A nanobody against a Treponema NIPSNAP domain protein

The starting design is a 125-residue nanobody (VHH) that sits across helices and strands of its target, a NIPSNAP domain-containing protein from an unclassified Treponema. CDR1 and CDR2 lie on the helices, while CDR3 reaches over to the strands. All structures are computed, and whether a change strengthens, weakens or preserves binding is likewise judged by computation rather than measured.

Target sequence: MVYLIRNVRVTGDWEKMESAAGDFVKHWAKQPQARSVEAWGNIAGPQDAYRFVAKFDSLADEEKFSLGLMEDKGYWEVMTRFIEVFSLEDDELVRTMD

Starting nanobody: QVQLQESGGGTVQPGGSLKLSCSAAPERPLLYPEVGWFRQAPGQEREFVAGIIWKIDVTYYADSVKGRFTISRDNAMNAVYLQMNSVKAEDTAVYYCAASRHGTKTTKERLYSYWGQGTQVTVSS

Numbering is sequential along each chain and follows no antibody scheme. The binder's Pro33, Trp54, Lys55 and Ile56 cover a hydrophobic patch formed by target Met70 and Trp76. In CDR3, His102, Thr104 and Leu111 surround target Leu88, while Arg101, Lys108 and Arg110 pair with target Glu62, Glu89 and Asp90, respectively. Each mutant is built on the baseline, the best design so far, and compared with it.

L31F+G103Y+R110K appears detrimental to predicted binding. In CDR3, Gly103 only skims the target's helices, whereas Tyr103 lies against target Arg6, Leu88 and Asp91 in a shifted pose. Position 31 in CDR1 gives up target Leu67, and Lys110 loses the arginine's bonds to target Glu89 and Asp90. The tyrosine's new contacts may come at the expense of the original fit.

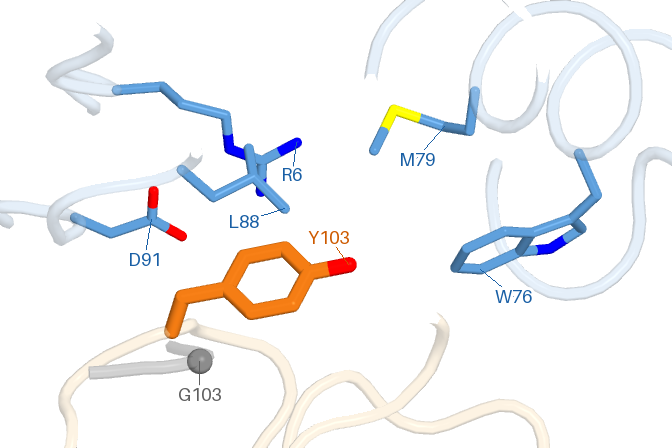
G103Y near target Arg6, Trp76, Leu88 and Asp91, with the old binder laid onto the new pose, the old side chain gray, the new one orange and target residues blue. Each close-up shows one of several predicted models, with close polar atoms joined by dashes; the description keeps to bonds found in a majority of the models.

By prediction, P33D+K108R compromises binding. The mutant cannot be placed reliably, so its contacts are unknown. Arg108 keeps the positive charge that paired with target Glu89, but Asp33 puts a charge where proline covered target Met70 and Trp76, which makes it the likelier culprit.

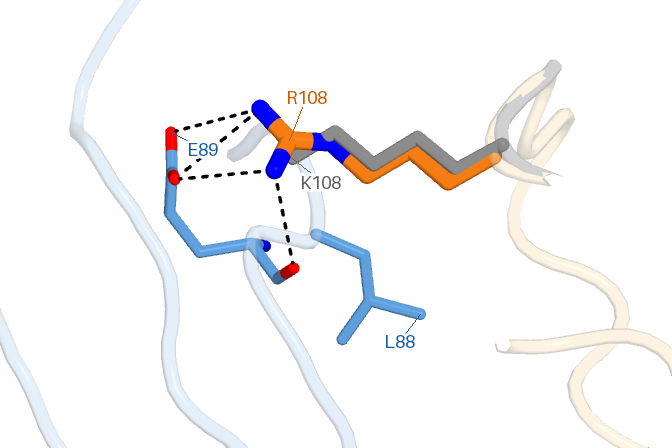
K108R beside target Leu88 and Glu89.

In silico, L30F+R101K should raise affinity for the target. The contacts do not explain why. Leu30 in CDR1 only grazes target Met70, and Phe30 finds no lasting partner. Lys101 brushes Met70 in this model, in place of the arginine's bonds to target Glu62 and Ser66. Both changes enter the baseline.

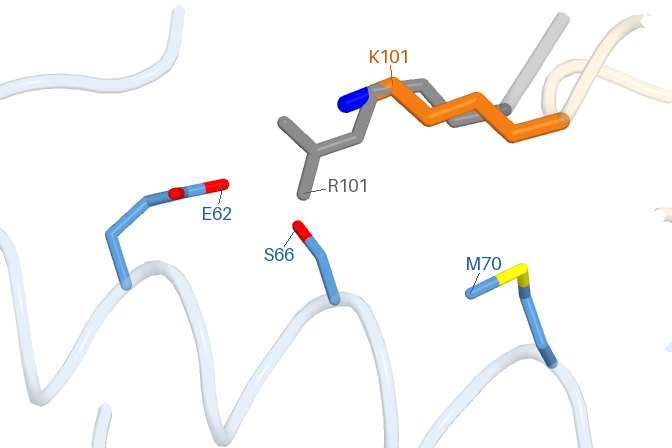
R101K with target Glu62, Ser66 and Met70.

Y32V+K101Y is predicted to be about level with the baseline. Valine loses the contact that CDR1's Tyr32 makes with target Met70, and Tyr101 touches that methionine as lightly as the lysine does. Neither original side chain seems essential here, but the baseline keeps both.

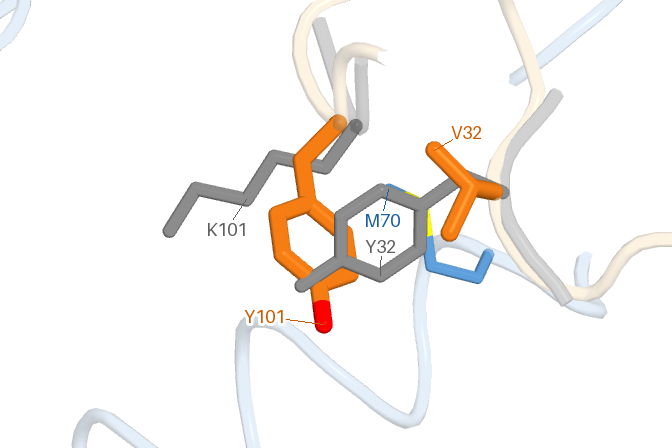
K101Y and Y32V beside target Met70.

With Y32F+I53L, modelled binding stays about the same, as does the baseline. Phe32 has a looser hold on target Met70, and Leu53 in CDR2 remains at the fringe of target Trp76 and Ile83. The binder's Ile56 gains target Thr80 while its Val58 loses Ile83, plausibly an even trade.

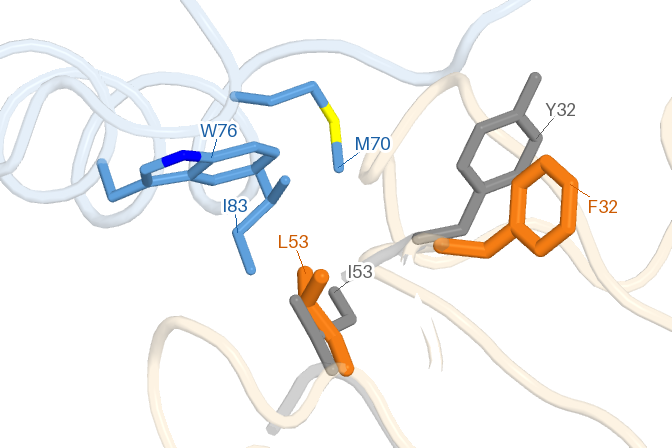
I53L and Y32F near target Met70, Trp76 and Ile83.

I56W+R110H+L111P appears severely detrimental to predicted binding. No dependable pose emerges. The changes put a bulky ring where Ile56 meets target Trp76, remove the arginine that pairs with target Asp90, and put proline where Leu111 touches target Leu88. Any of them could be responsible.

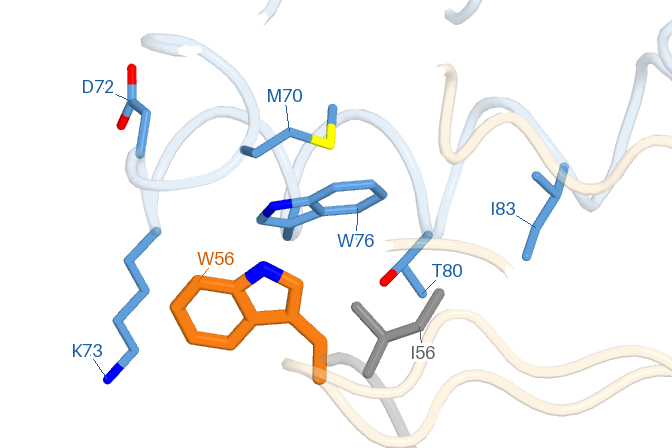
I56W among target Met70, Trp76, Thr80 and Ile83.

According to the model, Y32L+P33S+I53L badly compromises binding. Leu32 only grazes target Met70, Ser33 still meets Trp76, Leu53 slips off Trp76, and the binder's Val58 loses Ile83. Since changes at 32 and 53 were tolerated earlier, suspicion falls on the loss of proline, whose rigid ring may hold CDR1 in shape.

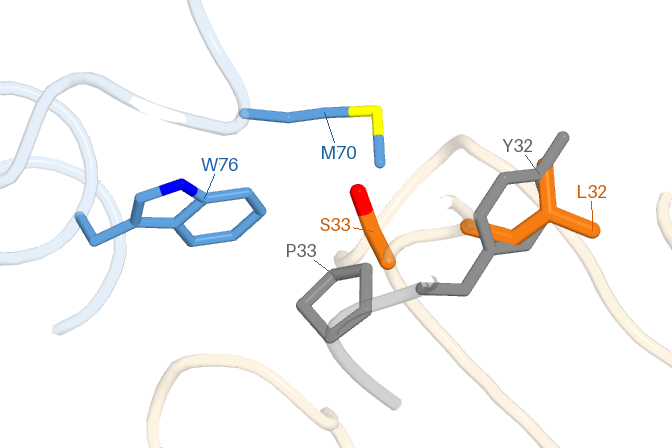
P33S and Y32L beside target Met70 and Trp76.

In silico, T104R+L111M should sharply lower affinity. Both original residues rest against target Leu88, and the mutant's placement is too uncertain to show what replaces those contacts. A charged arginine may be a poor match for this largely hydrophobic spot, though Met111 could also contribute.

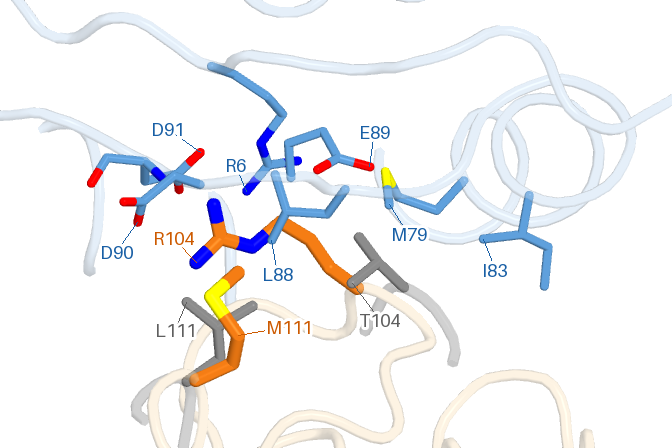
T104R and L111M laid onto the earlier design's pose, near target Arg6, Met79, Leu88 and Asp90.

P33M+I56F is a large predicted regression from the baseline. Both Pro33 and Ile56 lie against target Trp76, and without them the model cannot settle on a pose. The replacements are hydrophobic too, which suggests that shape matters here as well as greasiness.

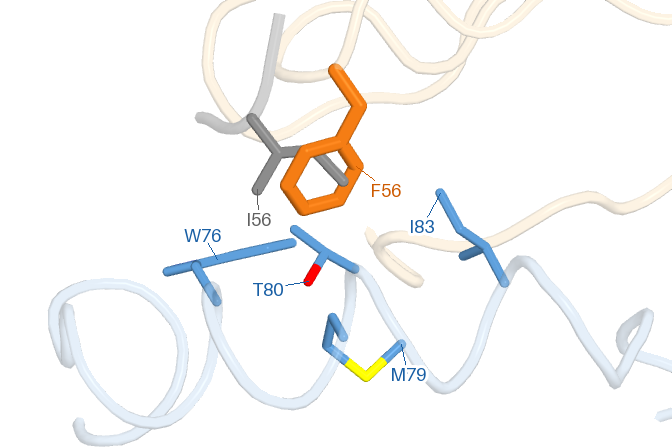
I56F near target Trp76, Met79, Thr80 and Ile83.

With K55R+T104M, computed binding improves. Thr104 reaches only target Leu88, but Met104 extends to Met79, Phe82, Phe86 and Ser87 as well. Arg55 keeps the lysine's hydrogen bond to the target's Met70 backbone, trading a salt bridge with Glu71 for closer contact with Met70, while the binder's Lys105 leaves Ile83. The flexible methionine filling a hydrophobic pocket between helix and strand is the likely gain, although it is not tested alone. Both changes carry forward.

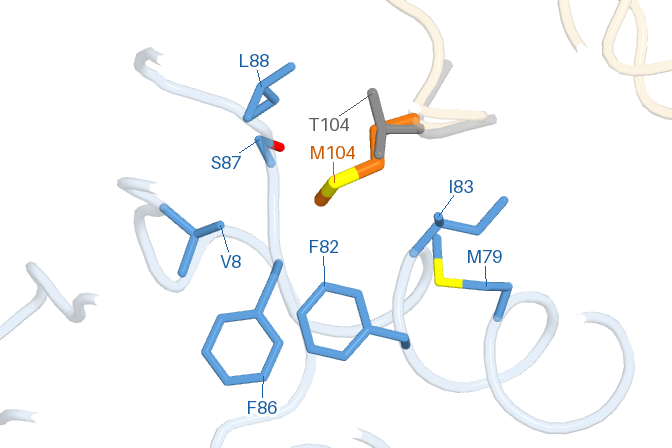
T104M among target Met79, Phe82, Phe86, Ser87 and Leu88.

R55M+I56T appears harmful to predicted binding. Met55 still covers target Met70 and Trp76 but cannot donate the side-chain hydrogen bond to the Met70 backbone. Thr56 keeps Trp76 and adds Thr80, yet is less hydrophobic than isoleucine. Either difference could explain the drop.

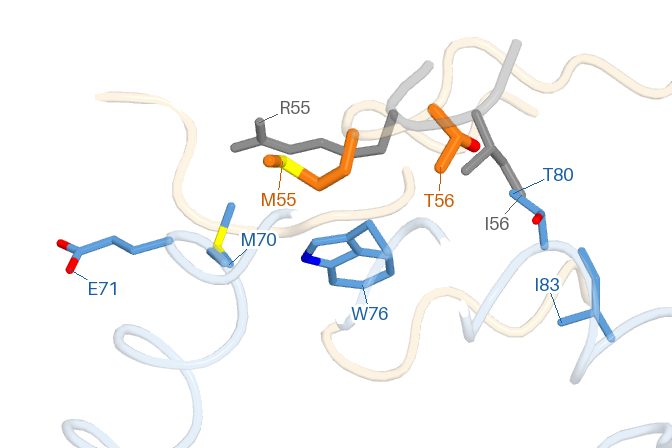
R55M and I56T near target Met70, Trp76 and Thr80.

By prediction, I56N+G103W seriously compromises binding. The complex has no trustworthy arrangement. Asparagine makes the contact with target Trp76 polar, and tryptophan probably crowds the spot where glycine skims target Trp76, Met79 and Ile83.

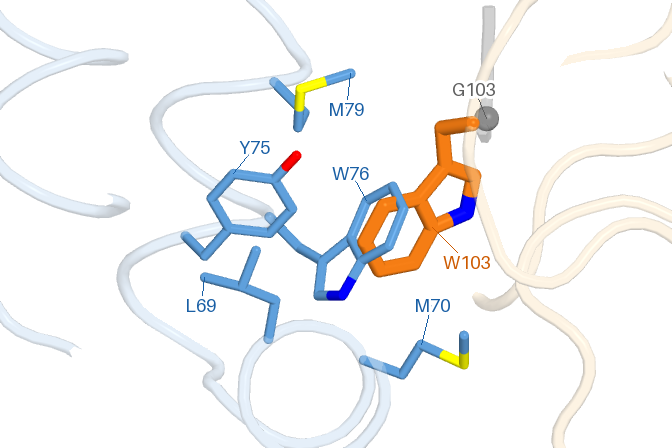
G103W laid onto the earlier design's pose, near target Met70, Tyr75, Trp76 and Met79.

In silico, L31F+P33S should greatly lower affinity. Leu31's light touch on target Met70 disappears, as does Pro33's cover of Met70 and Trp76. The binder's Arg55 also loses its hydrogen bond to Met70, and Lys101 loses a salt bridge to Glu62 that it shows in this baseline. A new bond from the His102 backbone to target Arg6 seems not to compensate.

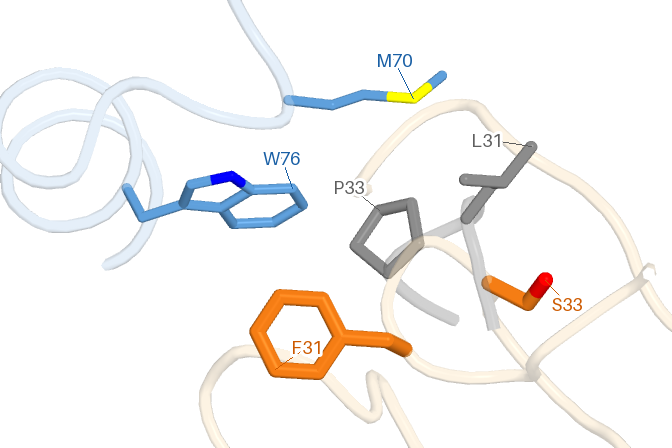
P33S and L31F beside target Met70 and Trp76.

G103Y+R110K falls far below the baseline in the prediction. Tyr103 now nestles against target Tyr75, Trp76 and Met79 and hydrogen-bonds to Trp76, and Lys110 preserves the salt bridge to Asp90. However, the binder's Pro33 loses Trp76, as it did with the earlier Tyr103. The ring may displace a contact worth more than those it adds.

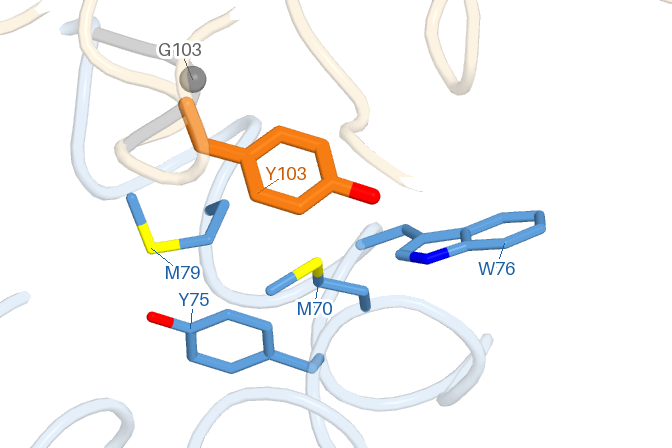
G103Y among target Met70, Tyr75, Trp76 and Met79.

With R55K+V58L+H102L, modelled binding improves. The restored Lys55 makes the same contacts as arginine, and Leu58 in CDR2 just reaches target Ile83, which valine no longer holds. Leu102 keeps the histidine's contacts with target Leu88 and Asp91 but cedes Arg6 to the binder's Met104, which leaves Phe86 and Ser87. The binder's Lys108 gains a salt bridge to Asp90, and its Leu111 leaves Leu88. Leucine may suit target Leu88 better than histidine does, but the credit cannot be divided. All three changes join the baseline.

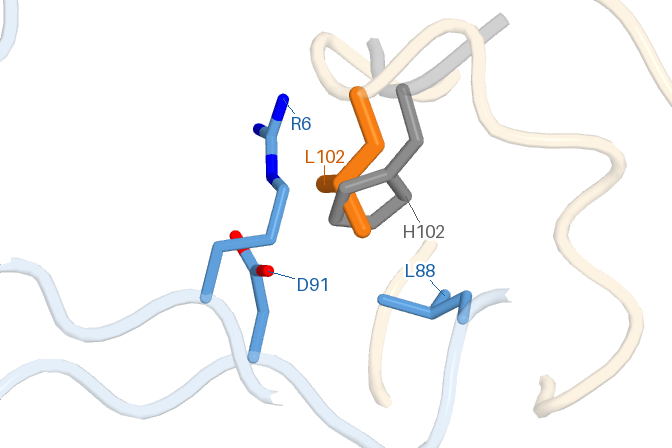
H102L with target Arg6, Leu88 and Asp91.

L102M+M104L+Y114F appears strongly detrimental to predicted binding. Met102 keeps target Leu88 and Asp91 and adds a backbone hydrogen bond to Arg6. Leu104 stays in the pocket but misses target Ile83. Phe114, in CDR3, loses the tyrosine's faint contact with target Glu63, and the binder's Lys108 loses its bridge to Asp90. Branched leucine may fit the pocket less well than methionine, though these modest differences only partly explain so large a drop.

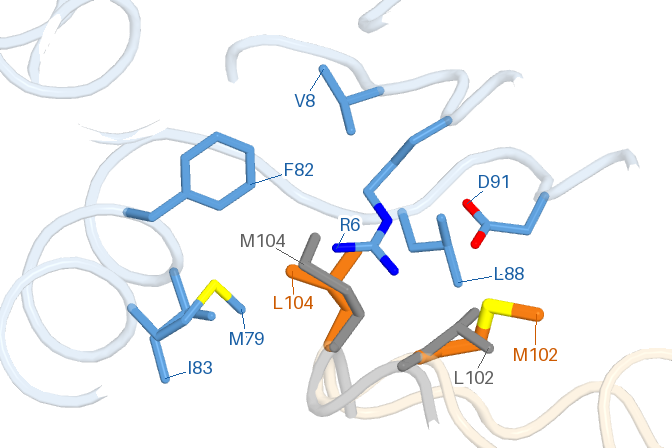
M104L and L102M near target Arg6, Met79, Phe82, Ile83, Leu88 and Asp91.

The best design overall carries L30F+V58L+R101K+H102L+T104M, with position 55 back at its original lysine. It is predicted to bind far better than the start, and its interface is modelled with confidence.

Final nanobody: QVQLQESGGGTVQPGGSLKLSCSAAPERPFLYPEVGWFRQAPGQEREFVAGIIWKIDLTYYADSVKGRFTISRDNAMNAVYLQMNSVKAEDTAVYYCAASKLGMKTTKERLYSYWGQGTQVTVSS

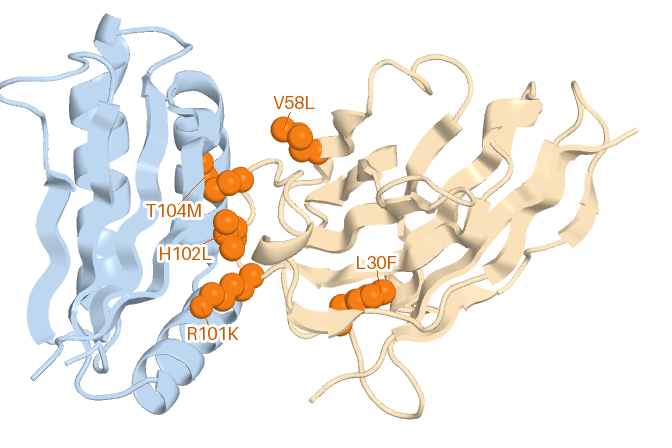
The whole final complex, with the target pale blue, the binder pale orange and the side chains that differ from the start as orange spheres.

The predictions favor a binder that covers two hydrophobic sites on this target. At target Met70 and Trp76, they favor the binder's compact Pro33 and Ile56, with Trp54 alongside and lysine or arginine at 55 to bond to the Met70 backbone. At the pocket lined by target Met79, Phe82, Ile83 and Leu88, they favor a flexible methionine at 104, with leucine at 102 beside it. Around these sites, the binder's positive Lys101 meets target Glu62, and its Lys108 and Arg110 meet the acidic strand at Glu89 and Asp90. Positions 32 and 53 seem more forgiving.

The predictions argue against replacing Pro33, putting aromatic or polar residues at 56, putting a large ring in place of Gly103, or placing a charge at 104. Every mutant combines several changes, so these preferences are inferences, best supported where the same pattern recurs, as at 33, 56 and 103.